Tuning a nanobody against a Legionella coiled-coil protein

The target is a coiled-coil protein from Legionella spiritensis, or possibly one domain of it: MGMGDIDELKDQQNEWDQVINKTEKLKEETLKTMLRLRKEISSLSQLKKKFPESRKIDDRMIECDKLLEDSTEILNDINKKLPEFQKQKEALEPFIKKYSESTESQPDSLKP

The starting design is a 112-residue nanobody: EVQLVESGGGLVQAGGSLRLSCVASGIDVELTPMAWYRQPPGNERDWVATILASITRYADSVKGRFTVSRDNAKNTLYLQMNSLEPEDTATYYCWDASRSIWGQGTLVTVSS

The two are predicted to dock like this:
């Protein structure tokens, strides 16, 4: 394992960091959207009491429900994938540590 | 702060095509649930399309004619409109679903 090999491992770790960070940010944005949609549905339900035959209120409630369903699907996917991404990143740590220690005092290429 | 700026509207003949742009600042379009709405003259805003991560949805009236997409490098959301009809005449708005922030709109006029 040469000097270029540890740089490749660090690059892979950085790529996982970027994927994890983007995924966490998408989770935050999705949760914000879900909260706003639930609040809007609640407001529309109150407004429906005043205008019970309004197709515009009904149509908007349907739109909100569809967006909420899509948001839930995305959130479920994130919750499945995020732990796997973190596992992939963490799997690189022992190799990076071992190579760094071997390069400084006992190069790894001399041991196997 | 979040700002959304639509552009690309104009006068087009029926059957024509037009691409609208929504340049965003203060958010990442890649990571933010976003939508296109339109307001026909003298009418309320109607939903057109939504993009949420990998999920896209379209109103029945525009399915197969309109396509939403992103350019993450330019932080821009697009609406490609094909086979335009006079009924598509409206001011088009992009929308950040997580913050409920609207752009200023861009006018599309479809003539016969």
């Amino acid at each position: 394992m040469g000097m270029g090999d540890i740089d490749e491992l660090k690059d892979q770790q950085n790529e996982w960091d970027q994927v994890i960070n983007k995924t966490e940010k998408l989770k935050e944005e999705t949760l914000k959207t879900m909260l706003r949609l639930r609040k809007e549905i609640s407001s529309l339900s109150q407004l429906k009491k005043k205008f019970p035959e309004s197709r515009k209120i009904d149509d908007r409630m349907i739109e909100c429900d569809k967006l909420l369903e899509d948001s839930t699907e995305i959130l479920n996917d994130i919750n499945k994938k995020l732990p796997e991404f973190q596992k992939q990143k963490e799997a690189l740590e022992p190799f990076i540590k071992k190579y760094s220690e071997s390069t400084e005092s006992q190069p790894d290429s001399l041991k196997p | 702060e979040v700002q959304l700026v639509e552009s690309g509207g104009g006068l087009v003949q029926a059957g024509g095509s037009l691409r609208l742009s929504c340049v965003a600042s203060g958010i990442d379009v890649e990571l933010t649930p976003m939508a296109w709405y339109r307001q026909p003259p003298g009418n309320e805003r109607d939903w057109v399309a939504t993009i949420l991560a990998s999920i896209t949805r379209y109103a029945d009236s525009v399915k197969g004619r309109f396509t939403v997409s992103r350019d993450n490098a330019k932080n821009t959301l697009y609406l490609q409109m094909n086979s335009l009809e006079p009924e598509d005449t409206a001011t088009y708005y992009c929308w950040d679903a997580s913050r409920s922030i609207w752009g200023q709109g861009t006018l599309v006029t479809v003539s016969s």

Residues are numbered sequentially along each chain, not by an antibody scheme. All structures and binding effects here come from computation, with no experiment behind them.

The nanobody lies across two helical stretches of the target. CDR1 and CDR3 follow the first, from target K22 to R36, with salt bridges from binder E30 to target K22 and binder R99 to target E29. CDR2 mainly covers the second, around target L67, D70 and I74, while the framework reaches target K56, R60 and E63. Each mutant is compared with the baseline, the best design so far.

1. What does S98Y do in CDR3? It is predicted to destabilize the complex severely. The binder's serine hydrogen-bonds to target E29, rests against K32 and makes a backbone hydrogen bond to T33. A rigid ring may be hard to fit there, but the mutant has no reliable pose to confirm this.

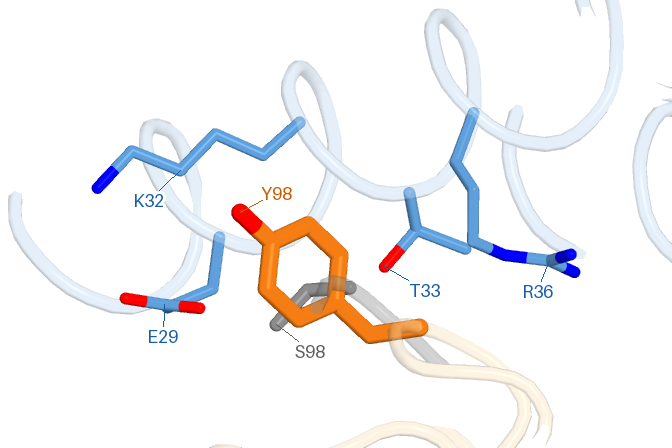
S98Y beside target E29, K32, T33 and R36, with the old side chain gray, the new one orange and target residues blue. In every panel, a dashed line is a polar contact in that particular model; the discussion ignores those that don't recur across predictions.

2. How do P33Y, A53L and R57K fare together? The mutant is a far poorer predicted binder. In the baseline, binder P33 touches target E29 and T33, A53 meets target L26 and I74, and R57 pairs with target D70. The two larger side chains might crowd the helices, but the new pose is uncertain and no single mutation can be blamed.

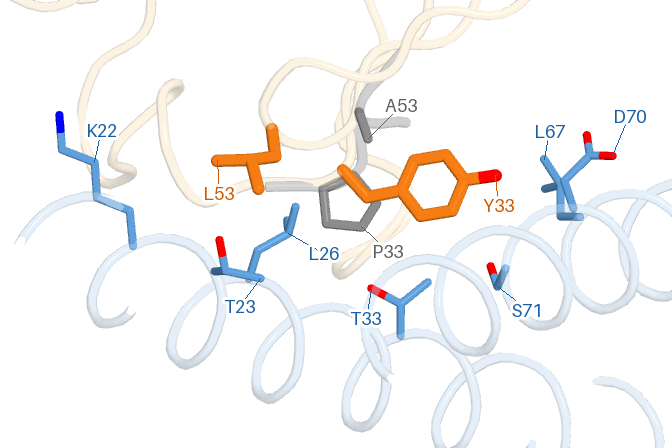
P33Y and A53L near target L26, T33, L67 and D70.

3. What about D28Y, S98G and S100L? These are predicted to destabilize the complex greatly. Binder D28 has no lasting target contact and S100 only grazes target R36. Glycine at 98 cannot keep the side-chain hydrogen bond to target E29 and may loosen the loop, though without a trustworthy pose the cause stays open.

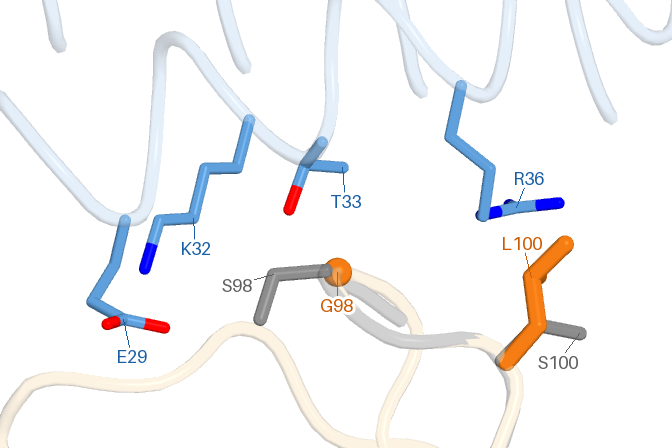
S98G and S100L, laid onto the baseline's pose, with target E29, K32, T33 and R36.

4. What happens with T32V, S98A and S100D? The trio is predicted to stabilize the complex and becomes the baseline. Binder V32 and D100 settle against target E29 and R36 respectively, which their predecessors only brushed. A98 gives up the hydrogen bond to target E29 but keeps its K32 and T33 contacts. Binder D96 also no longer sits near the like-charged target E29. Closer packing and less repulsion may both help, but the credit cannot be divided.

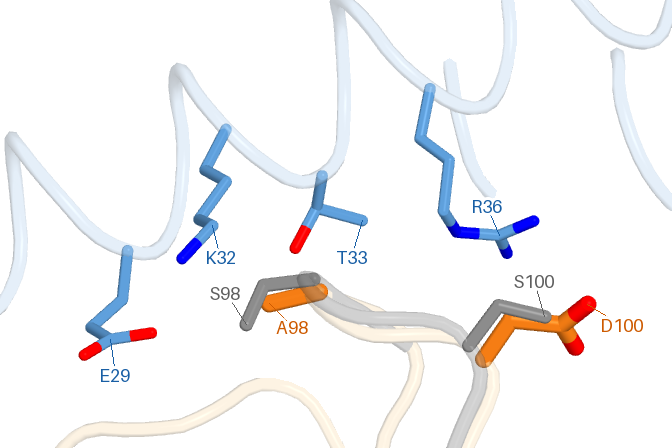
S98A and S100D with target E29, K32, T33 and R36.

5. How does R99H affect CDR3? It gives a much poorer predicted binder. The binder's arginine forms a salt bridge with target E29, despite lying near the positive K25 and K32. Histidine, shorter and mostly neutral, hardly reaches E29, and the bridge from binder E44 to target K56 also goes. The arginine's attraction apparently outweighs its repulsions.

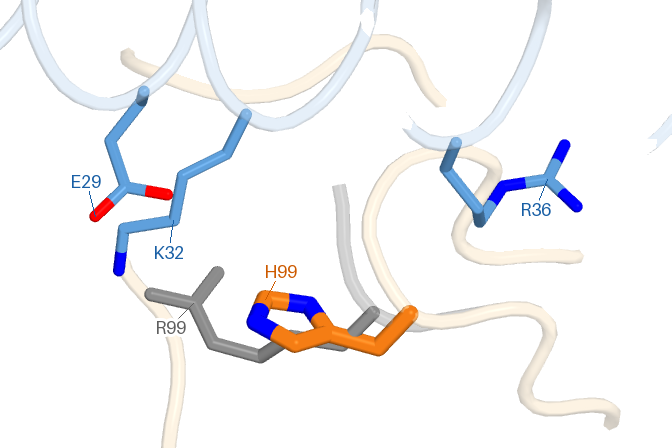
R99H with target E29, K32 and R36.

6. What does I55K do in CDR2? Predicted binding is essentially unchanged. The binder's isoleucine lies against target D70, E73 and I74; lysine keeps the D70 and I74 contacts and forms a salt bridge with E73. That bridge may only repay the cost of drawing charges out of water. The mutation is not kept.

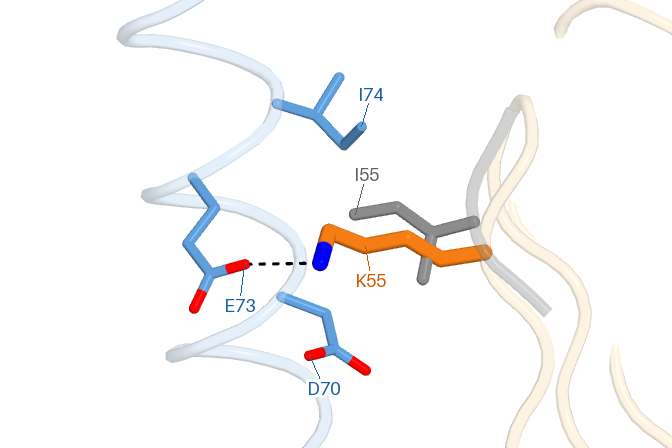
I55K with target D70, E73 and I74.

7. And if I55K is paired with L31F? The result is a better predicted binder, and both mutations enter the baseline. Binder L31 touches target K22 and K25, and phenylalanine extends that contact to the hydrophobic L26. Binder K55 now bridges both target D70 and E73. Since I55K alone was neutral, L31F probably supplies the gain, though the two may cooperate.

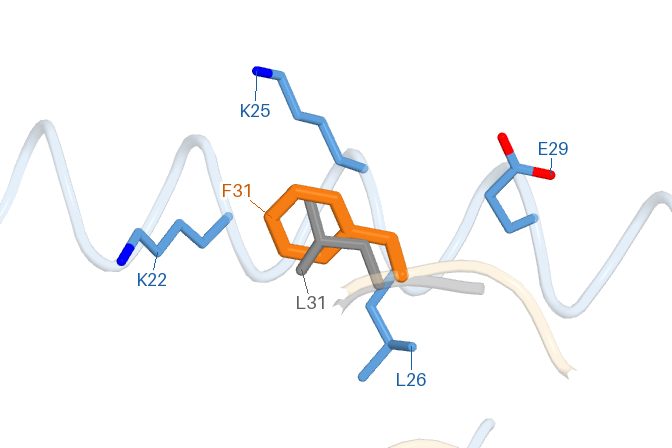
L31F with target K22, K25, L26 and E29.

8. What comes of V32E, A97D and R99H? The combination is predicted to destabilize the complex. Binder D97 gains salt bridges to target R36 and R60, but sits near the like-charged E40. Binder E32 and H99 both lose touch with target E29, and Y37 loses its hydrogen bond to target R60. The new bridges seemingly cannot cover these losses.

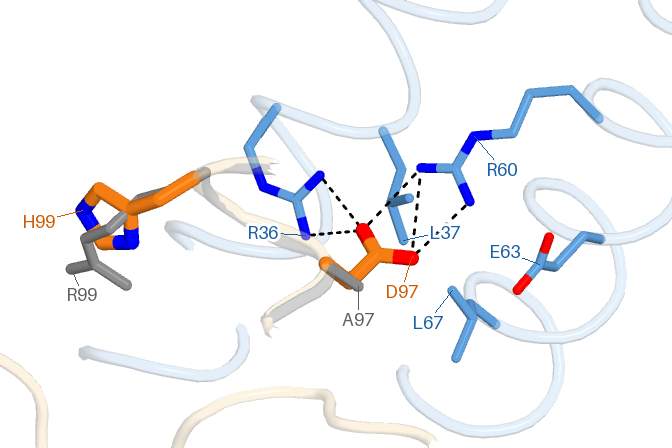
A97D and R99H, with the old binder laid onto the new pose, near target R36, R60 and E63.

9. How does F31E play out beside the target's lysines? It is predicted to destabilize the complex sharply. Where the binder's ring covers target K22, K25 and L26, glutamate touches only K25 and forms no salt bridge. This patch seems to want a nonpolar partner for its leucine and the hydrocarbon stems of its lysines.

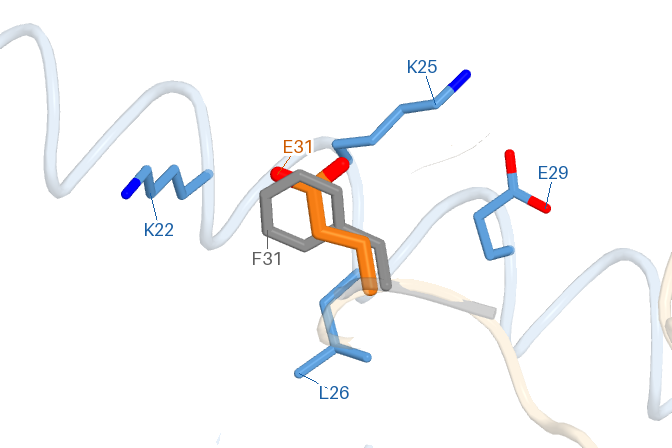
F31E with target K22, K25, L26 and E29.

10. What does P33L change? It is predicted to stabilize the complex and joins the baseline. The binder's proline touches target E29 and T33, both on one helix. Leucine keeps T33 and reaches L67 on the other, while binder F31 picks up target E29. A hydrophobic link across the two helices plausibly explains the gain, even though binder L52 and W95 shed some contacts.

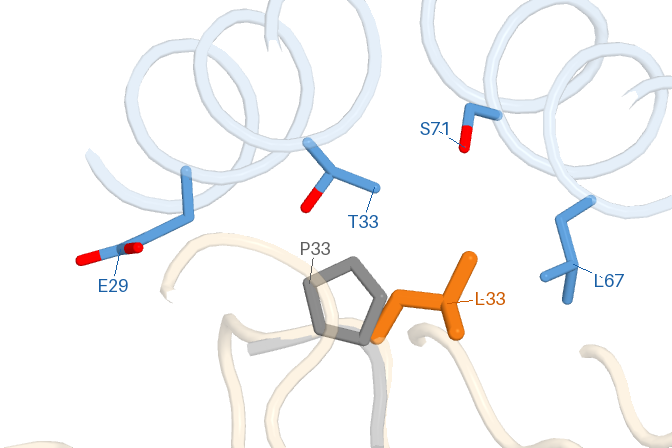
P33L with target E29, T33, L67 and S71.

11. What is the effect of K55R with A98R? Predicted stability stays about level, so neither is kept. Binder R55 preserves the bridges to target D70 and E73 and adds contact with I74. R98 gains a bridge to target E29 but lies near the positive K32, and binder V32 loses its E29 contact. Gains and losses may cancel, but position 98 evidently has room for a long, flexible side chain.

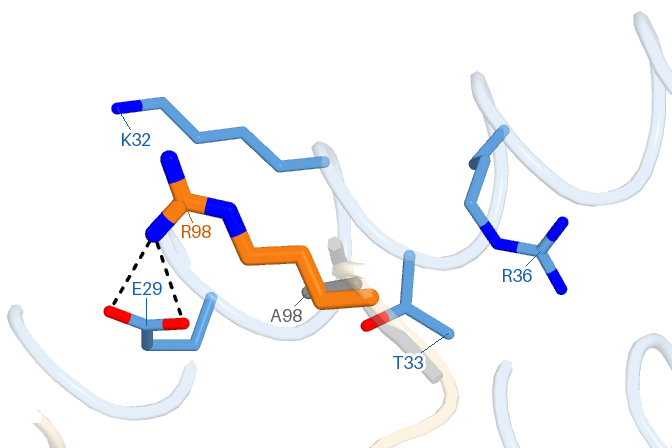
A98R with target E29, K32, T33 and R36.

12. How about E30D with L52Y? This is a far poorer predicted binder. The shorter binder D30 loses the salt bridge to target K22. Y52 touches more than the leucine did, adding target L26, T30 and S71 to I74, with a hydrogen bond to T30. The lost bridge or a strained fit of the ring could be responsible; the pair does not tell us which.

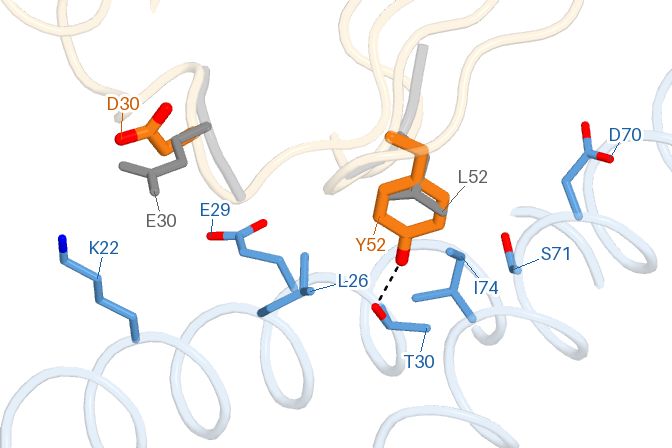
L52Y and E30D with target K22, L26, T30, S71 and I74.

13. What does F31V do to CDR1? The mutant is about as good a predicted binder as the baseline, which stays in place. Valine loses the ring's contact with target E29 but still covers K22, K25 and L26, and binder D28 gains a bridge to K22. Nonpolar coverage extending to L26 may matter more than the ring itself.

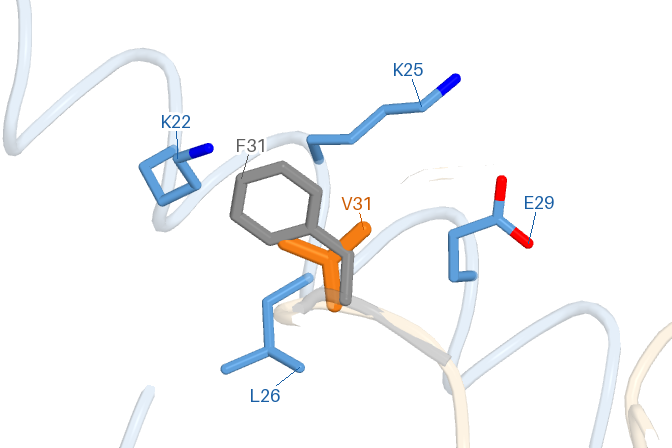
F31V with target K22, K25, L26 and E29.

14. What happens with L33N? A large destabilization of the complex is predicted. The binder's asparagine hydrogen-bonds to target T33 but loses leucine's contact with L67. The two side chains are similar in size, so the likely problem is a polar amide in a spot that suits hydrocarbon.

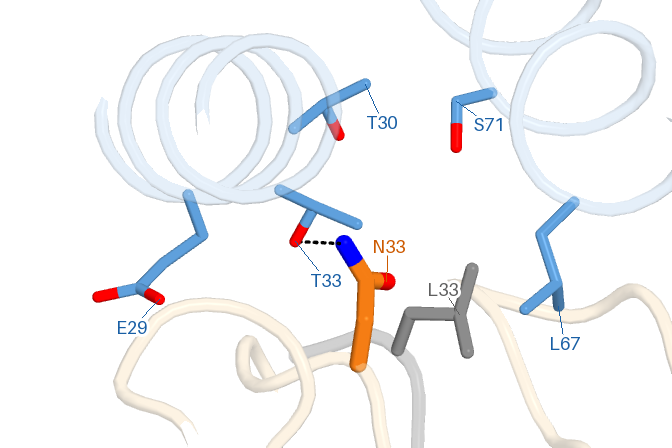
L33N with target E29, T30, T33, L67 and S71.

15. How do F31W, T50S and R57W fare? They make a much poorer predicted binder, with no dependable pose. In the baseline, binder F31 covers the patch around target L26, T50 just skims target L67 and D70, and R57 touches target K66 and bridges to D70. Tryptophan cannot keep that bridge, and either bulky ring might clash, but the effects cannot be separated.

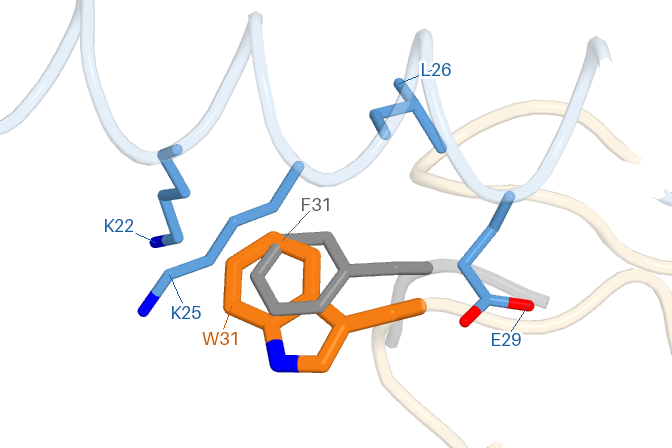
F31W with target K22, K25, L26 and E29.

16. What follows from T56I and D100N? The predicted complex is about equally stable, and the baseline stands. Binder position 56 makes no consistent target contact with either side chain. N100 rests against target R36 as the aspartate did, suggesting that this contact does not need a negative charge.

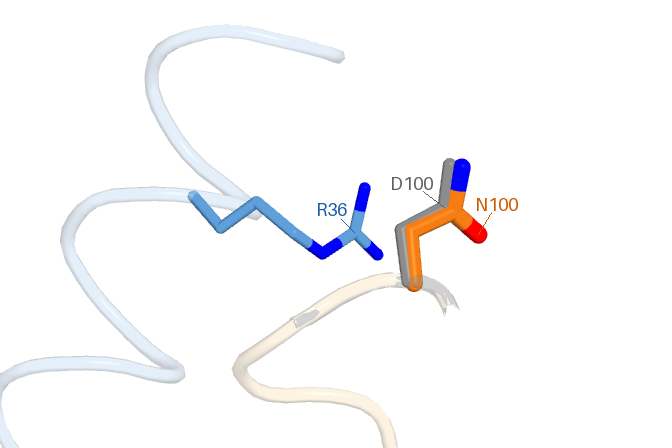
D100N with target R36.

The best design carries L31F, T32V, P33L, I55K, S98A and S100D. It is a far better predicted binder than the start, with a confidently modelled interface: EVQLVESGGGLVQAGGSLRLSCVASGIDVEFVLMAWYRQPPGNERDWVATILASKTRYADSVKGRFTVSRDNAKNTLYLQMNSLEPEDTATYYCWDAARDIWGQGTLVTVSS

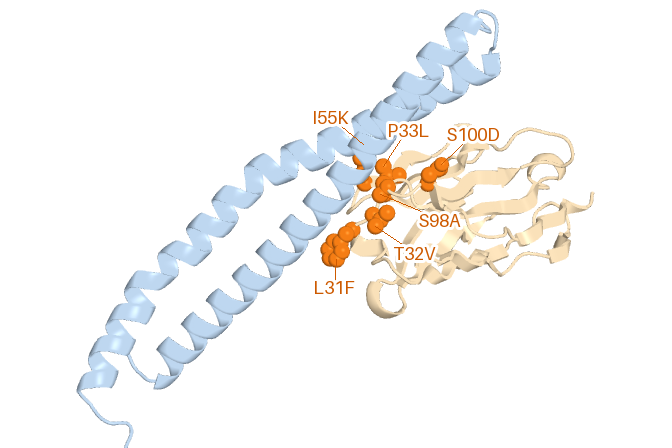
The whole final complex, with the target pale blue, the binder pale orange and side chains that differ from the start as orange spheres.

So what does this target want? The predictions favor nonpolar side chains in CDR1: phenylalanine or valine at binder position 31, over target K22, K25 and L26, and leucine at 33, spanning target T33 and L67. They also favor arginine at binder 99, paired with target E29. The best design keeps salt bridges from binder E30 to target K22 and R57 to target D70, and hydrophobic contacts from L52 and A53 to target I74 and L26, although these positions were only changed in combinations. Binder 55 accepts isoleucine, lysine or arginine, 98 accepts alanine or arginine, and 100 accepts aspartate or asparagine.

The predictions argue against glutamate at binder 31, asparagine at 33, tyrosine at 98 and histidine at 99. Every mutant that introduces tyrosine or tryptophan fares badly, though mostly alongside other changes. Even on this highly charged target, they give little reason to trade a nonpolar contact for an extra salt bridge or hydrogen bond.